Q: The target is a HicA family toxin of a type II toxin-antitoxin system from Chloroflexota: MPANIEIFNMPRRYTPREVERIVRRLGWEFSHQTGSHVIYTKPGFSHVVIPESRSQVRVGTLASVCRQLGVTRFEFDKIALEVL

The starting binder is an antibody Fv: VH: QVQLVQSGAEVKKPGASVKVSCKASGYDFDDYNISWVRQAPGQGIEWMGWIDPEDGKTNYAQKVQGRVTMTTDRSTSTAYMDLRSLRSDDTAVYYCARVIDDDTGGERIYDGMDVWGQGTTVTVSS VL: DVVMTQSPLSLPVTLGQPASISCRSSQSLVTKGGDNALNWFQQRPGQSPRRLIYKGSNRDSGVPDRFSGSGSGTDFTLKISRVEAEDVGFYYCMQSLQKPFTFGGGTKVEIK

This is the structural model for those sequences.
């Protein structure tokens, strides 16, 4: 199956660690952690906040992570295929 | 395509219990909390509580605390609301609705109830 | 509990004219992240509620652009730029900042 069709037809769930790997692949670096929230930074870009309170990152939270990264969900899922 | 389909209407006597089901389809059941609300005839909408299907944790409104139990069956993507010790003022249309949450802003926020079930009429009369 | 007060309770409008519904909360609905935890719902006669607006001003998918939400903090407004016959029904605001989630008393929109 083409990777694009696979991403569209089977929305994927991610663990916080998986999200962190994608965020690092995009050039953000670990900054600090406040409670269950891990903060990543990249000069000239918004901070990215990844909550670790759940074993899987929920769809609403992931949508906000994508907005903080400046990517669409489609782009995020595509990068995941390369990194994970 | 996203749907919440509820069980049929119920007629009960005071003191009985009612269990309403809410079957989800078209999305990942674990991605959303399921809220239950009710609307008495000619009245506004009252939030009763919710359940997180991922871990089974619940939050109940104080008014129904002690009389309500919310559960899920993840294998059938179905949420249940069991209301006990029914009174005539429990007569209402009961709705389930899914709740989006976002946990990136220093506090968890909720984007209200984007998809609702069709409603289940519960009538409590002697 | 956060008290939500809607006005007016009844709103007769002429087809094609604007309508405005006010919602006021007993406390600020602004999250630490700067979002407004305020939602608007439409309930047509005989139907379940449908979400129109979330986060104070974001239109849900499939909601006509004649619906708009504005406001911040404690004061929020739902506007319908040109009322159509299908807009008849009840409108509710709801705060989702803290539990229990609480609704306004509703506004009945009807054609005069």
């Amino acid at each position: 199956m083409p990777a694009n069709i696979e991403i569209f037809n089977m929305p994927r769930r991610y663990t916080p660690r998986e999200v962190e790997r994608i965020v690092r692949r995009l050039g953000w670096e670990f900054s600090h952690q406040t409670g269950s929230h891990v903060i990543y930074t990249k000069p000239g870009f918004s901070h990215v906040v990844i909550p670790e309170s759940r074993s899987q990152v929920r769809v609403g939270t992931l949508a906000s992570v994508c907005r903080q990264l400046g990517v669409t969900r489609f782009e995020f899922d595509k990068i995941a295929l390369e990194v994970l | 395509q996203v749907q919440l389909v509820q069980s049929g209407a119920e007629v009960k006597k005071p003191g009985a219990s009612v269990k309403v089901s809410c079957k989800a389809s078209g999305y990942d059941f674990d991605d959303y909390n399921i809220s239950w609300v009710r609307q008495a005839p000619g009245q506004g909408i009252e939030w009763m509580g919710w359940i997180d299907p991922e871990d089974g944790k619940t939050n109940y409104a104080q008014k129904v605390q002690g009389r309500v139990t919310m559960t899920t069956d993840r294998s059938t993507s179905t949420a249940y609301m069991d209301l006990r010790s029914l009174r005539s003022d429990d007569t209402a249309v009961y709705y389930c609705a899914r709740v989006i949450d976002d946990d990136t802003g220093g506090e968890r926020i909720y984007d209200g109830m984007d998809v609702w079930g069709q409603g289940t009429t519960v009538t409590v009369s002697s | 509990d956060v008290v939500m007060t809607q006005s007016p309770l009844s709103l007769p409008v002429t087809l094609g004219q604007p309508a405005s519904i006010s919602c006021r909360s007993s406390q600020s609905l602004v999250t630490k992240g700067g979002d407004n935890a305020l939602n608007w719902f439409q309930q047509r006669p005989g139907q379940s509620p449908r979400r129109l607006i979330y986060k104070g001003s974001n239109r849900d998918s499939g909601v006509p652009d004649r619906f708009s939400g504005s406001g911040s903090g404690t004061d929020f407004t739902l506007k319908i730029s040109r009322v159509e016959a299908e807009d008849v029904g009840f409108y509710y605001c709801m705060q989702s900042l803290q539990k229990p989630f609480t609704f306004g008393g509703g506004t009945k929109v009807e054609i005069k």

Where do they meet?

A: The target site spans His37, Val49 and Pro51 on strands, Arg13 and Ser53 to Arg58 on loops, and helical residues from Val59 to Gln68. The antibody approaches mainly through its VH loops. Numbering is sequential along each chain. Every structure and binding effect here is computed, not measured.

Q: The first round is VH D103K. What does that aspartate do?

A: It sits in CDR-H3, hydrogen-bonding to target His37 and Thr61 and resting against Pro51. With lysine, predicted affinity falls sharply. The variant has no reliable pose, so its contacts are unknown, but a long, positive side chain probably suits this arginine-rich site poorly.

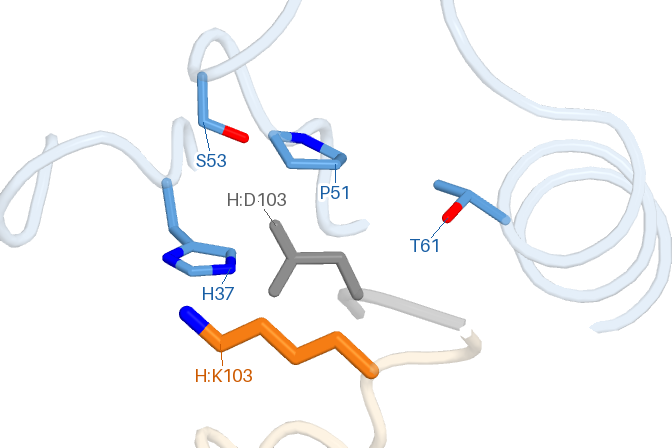
VH D103K is overlaid on the earlier pose near target His37, Pro51 and Thr61, with the old side chain gray, the new one orange and target residues blue. Only one of the repeated predictions is pictured each time, with dashes for its possible hydrogen bonds; the discussion ignores those that don't recur across predictions.

Q: What about VH P53W, in CDR-H2?

A: The proline only grazes target Arg58. Computed binding goes down. Tryptophan finds no lasting contact, and although new salt bridges form nearby, VH Asp102 loses its bridge to target Arg67. The proline may help shape the loop.

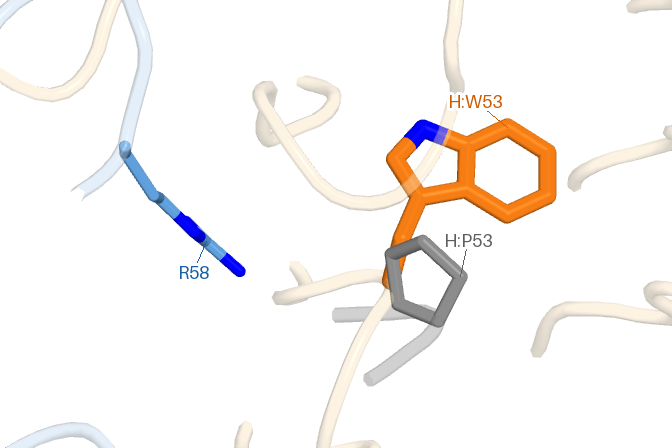
VH P53W is shown with target Arg58.

Q: And VH D31Y?

A: This CDR-H1 aspartate forms a salt bridge with target Arg13, packs against Arg13 and Val59, and hydrogen-bonds to the Val59 backbone. The change lowers predicted affinity. Tyrosine touches more of the target, adding Val57 and Arg58, but that apparently cannot replace the charge pair and the bond to Val59.

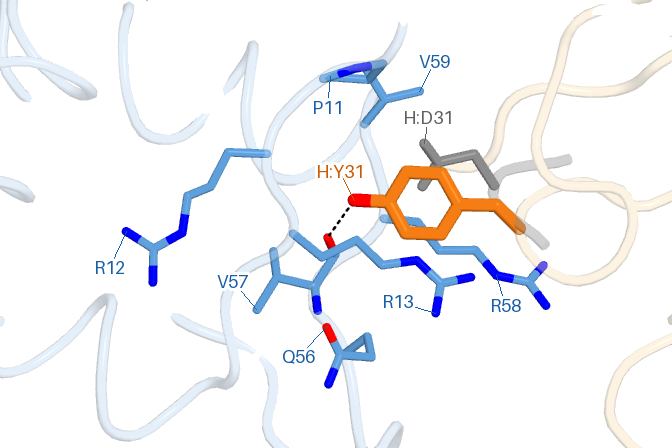
VH D31Y is shown with target Arg13, Val57, Arg58 and Val59.

Q: How does VH N33L fare?

A: The asparagine, also in CDR-H1, hydrogen-bonds to target Arg58. Computed binding holds about level. Leucine merely brushes Arg58, while VH Glu54 gains a salt bridge to it, perhaps making up the loss. The starting design remains the current lead.

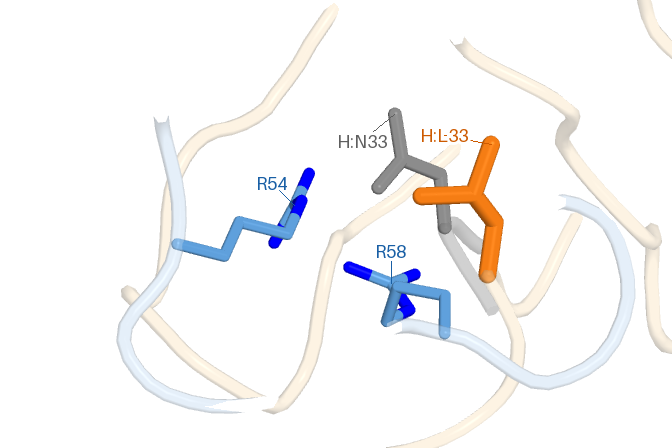
VH N33L is shown with target Arg54 and Arg58.

Q: What happens with VH D102I?

A: In CDR-H3, Asp102 hydrogen-bonds to target Ser64 and pairs with Arg67. Predicted affinity hardly moves, so the change is not kept. Isoleucine lies against target Gly60 instead, suggesting that those polar contacts are replaceable.

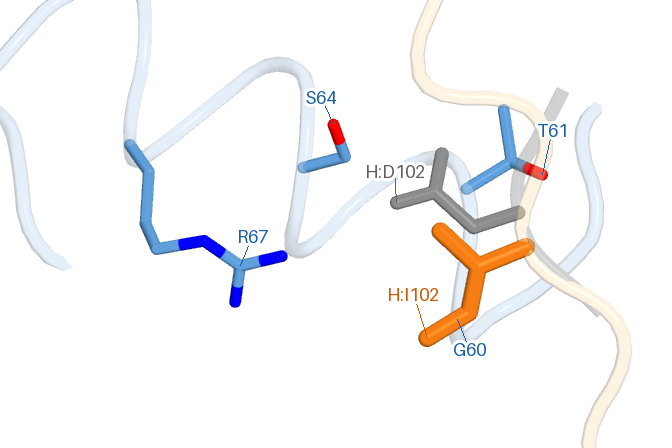
VH D102I is shown with target Gly60, Ser64 and Arg67.

Q: And VH T104A, further along that loop?

A: The threonine packs against target Val49 and Ser64. Computed binding goes up, and this becomes the current lead. The alanine backbone hydrogen-bonds to target Gln68, and VH Asp102 settles against Gly60. Both contacts also appeared with D102I without a gain, so the smaller side chain may itself fit better beside the helix.

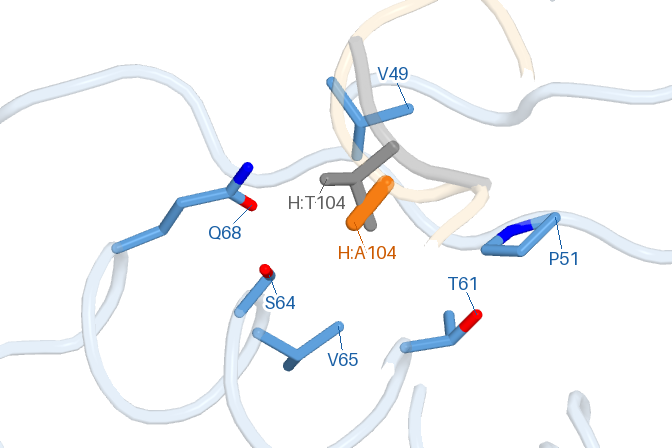
VH T104A is shown with target Val49, Ser64 and Gln68.

Q: What does VL N36S do?

A: This CDR-L1 asparagine has no stable contact with the target. Predicted affinity is essentially unchanged. Serine makes none either, and the current lead stands.

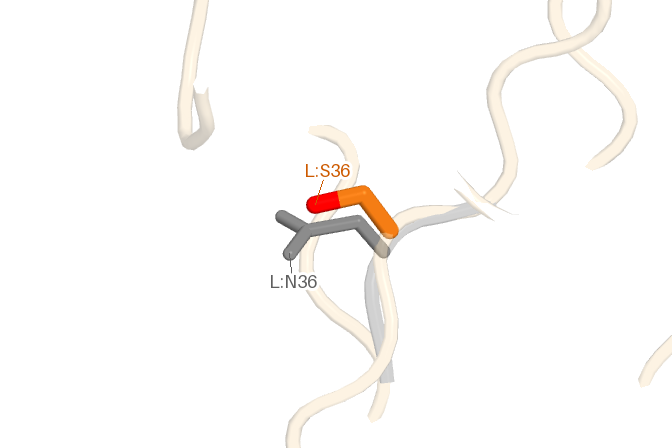
VL N36S is shown with no target residue near enough to draw.

Q: What about VH R108K?

A: The CDR-H3 arginine hydrogen-bonds to target Ser53 but lies near another positive charge, target Arg54. Computed binding stays about the same, and the change is dropped. Lysine gives up the hydrogen bond and keeps the like-charge pairing, so that bond seems to count for little.

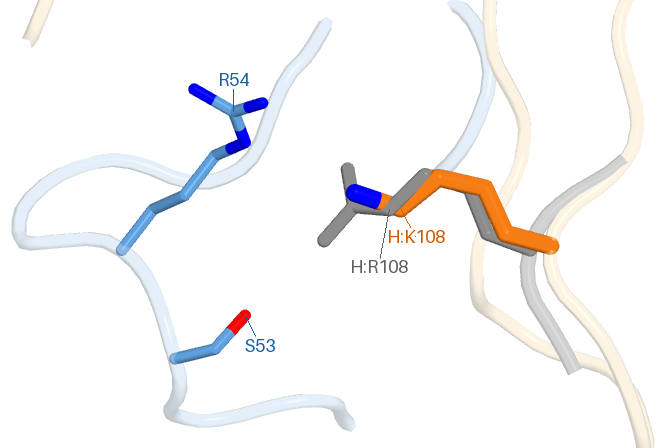
VH R108K is shown with target Ser53 and Arg54.

Q: And VH R108L?

A: It replaces the same arginine beside target Ser53 and Arg54. Predicted affinity rises, and the change joins T104A in the current lead. Leucine makes no persistent contact. Since lysine brought no gain, the likely benefit is relief of repulsion from Arg54.

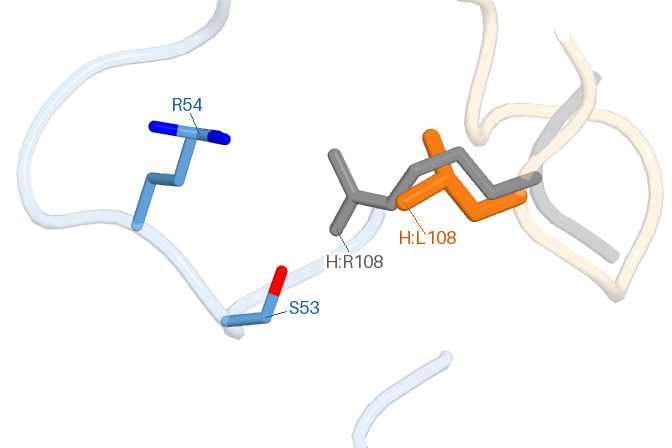
VH R108L is shown with target Ser53 and Arg54.

Q: How does VH A104Q turn out?

A: In the current lead, the alanine rests against target Ser64, with its backbone bonded to Gln68. Computed binding goes down steeply. Glutamine only skims Ser64 and Arg67, and neighboring VH Asp103 loses its backbone hydrogen bond to target His37. With alanine ahead of threonine and glutamine far behind, space here looks tight.

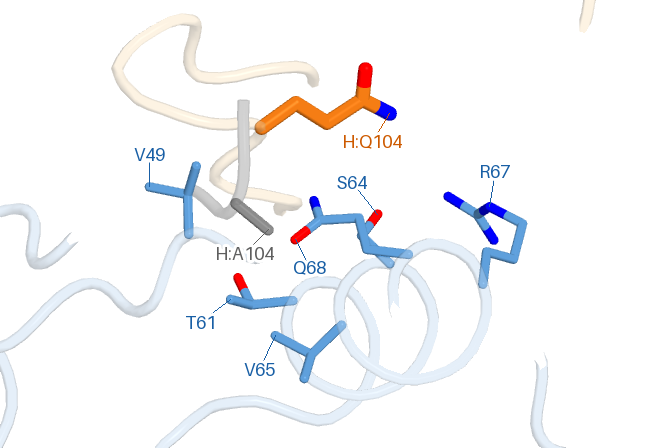
VH A104Q is shown with target Ser64, Arg67 and Gln68.

Q: What about VL K99P, in CDR-L3?

A: The lysine does not engage the target steadily. There is no real shift in predicted affinity, and the change is left out. Proline stays clear too, so removing a positive charge seems to matter little this far from the site.

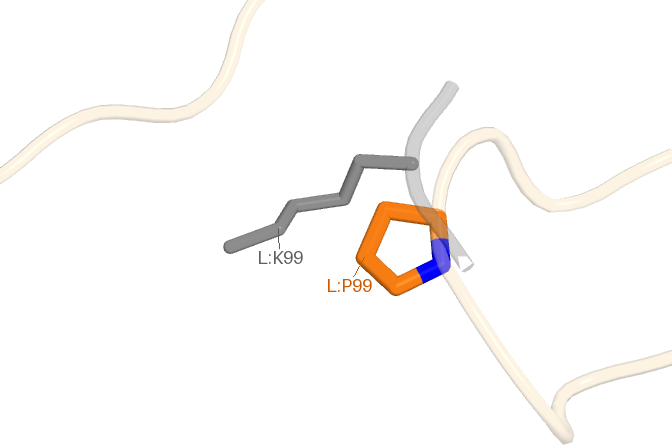
VL K99P is shown with no target residue in range.

Q: And VH D103Y?

A: The aspartate hydrogen-bonds to target His37 and Thr61 and packs against His37 and Pro51. Predicted affinity falls a long way. Tyrosine still bonds to His37 and Thr61 and adds contact with Val49, but the backbone bond to His37 goes. So do the hydrogen bonds from VH Ala104 to target Gln68 and VH Asp31 to target Val59. Taken with the lysine result, this suggests a need for a short, acidic side chain.

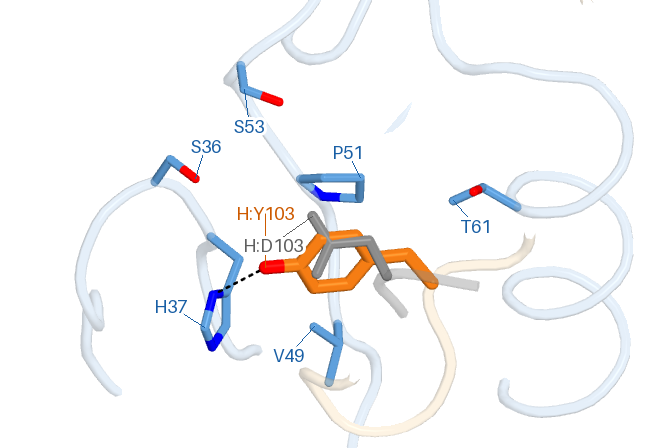
VH D103Y is shown with target His37, Val49, Pro51 and Thr61.

Q: What comes of VL A37I?

A: This CDR-L1 alanine makes no regular target contact. Computed binding is much as before. Isoleucine does not reach the target either, and is not carried forward.

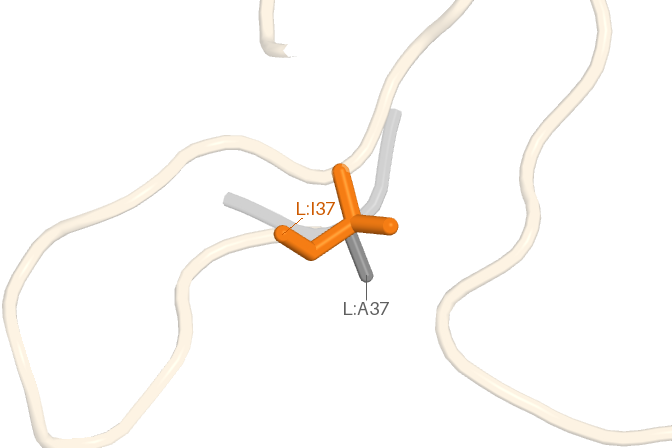
VL A37I is shown with no target residue close by.

Q: How about VH D52M?

A: From CDR-H2, the aspartate forms salt bridges with both target Arg54 and Arg58. The result is a large fall in predicted affinity. Methionine has only glancing contact with them, and VH Asp31 loses its hydrogen bond to target Val59. Two adjacent positive charges probably need an acid between them.

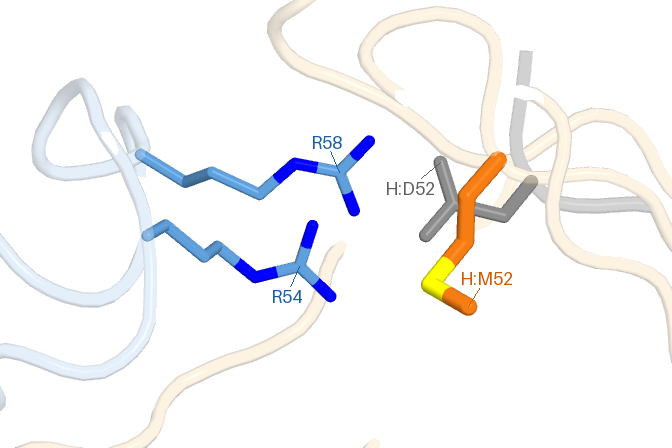
VH D52M is shown with target Arg54 and Arg58.

Q: And VH I100P?

A: This CDR-H3 isoleucine lightly touches target Gly60. Computed binding goes up, and the change enters the current lead. Proline has no steady target contact, and VH Asp31 stops packing against target Arg13, so contacts do not explain the gain. Proline might stiffen the loop in a useful shape.

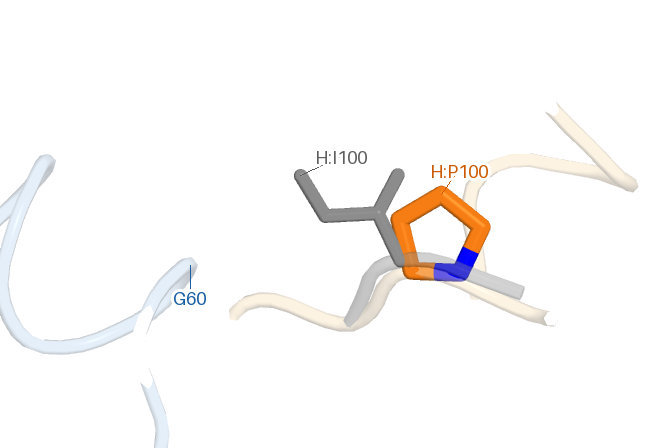
VH I100P is shown with target Gly60.

Q: Which design is best overall?

A: The one carrying VH I100P/T104A/R108L, with a confidently modelled interface and predicted affinity far above the start: VH: QVQLVQSGAEVKKPGASVKVSCKASGYDFDDYNISWVRQAPGQGIEWMGWIDPEDGKTNYAQKVQGRVTMTTDRSTSTAYMDLRSLRSDDTAVYYCARVPDDDAGGELIYDGMDVWGQGTTVTVSS VL: DVVMTQSPLSLPVTLGQPASISCRSSQSLVTKGGDNALNWFQQRPGQSPRRLIYKGSNRDSGVPDRFSGSGSGTDFTLKISRVEAEDVGFYYCMQSLQKPFTFGGGTKVEIK

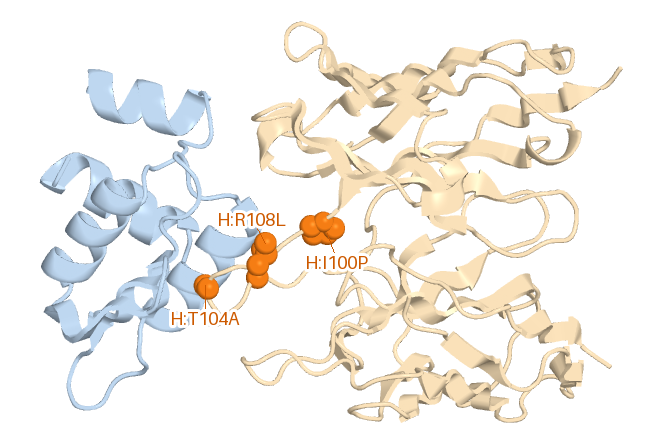
The final complex is shown with the target pale blue, the binder pale orange and the changed side chains as orange spheres.

Q: What does this target want from a binder?

A: The predictions favor acidic VH side chains at specific spots: Asp52 between target Arg54 and Arg58, Asp31 at Arg13 and Val59, and Asp103 at His37, Pro51 and Thr61. VH Glu54 and Asp101 add salt bridges to target Arg54 and Arg58, though neither was varied. In CDR-H3, the predictions favor a small residue at 104, an uncharged one at 108 and proline at 100. VH 33 and 102 tolerate the hydrophobic replacements tried, and the VL changes make little difference.

They argue against positive charge at VH 103 or 108, bulk at VH 53 or 104, and trading the three key aspartates for larger neutral residues, even ones that touch more of the target.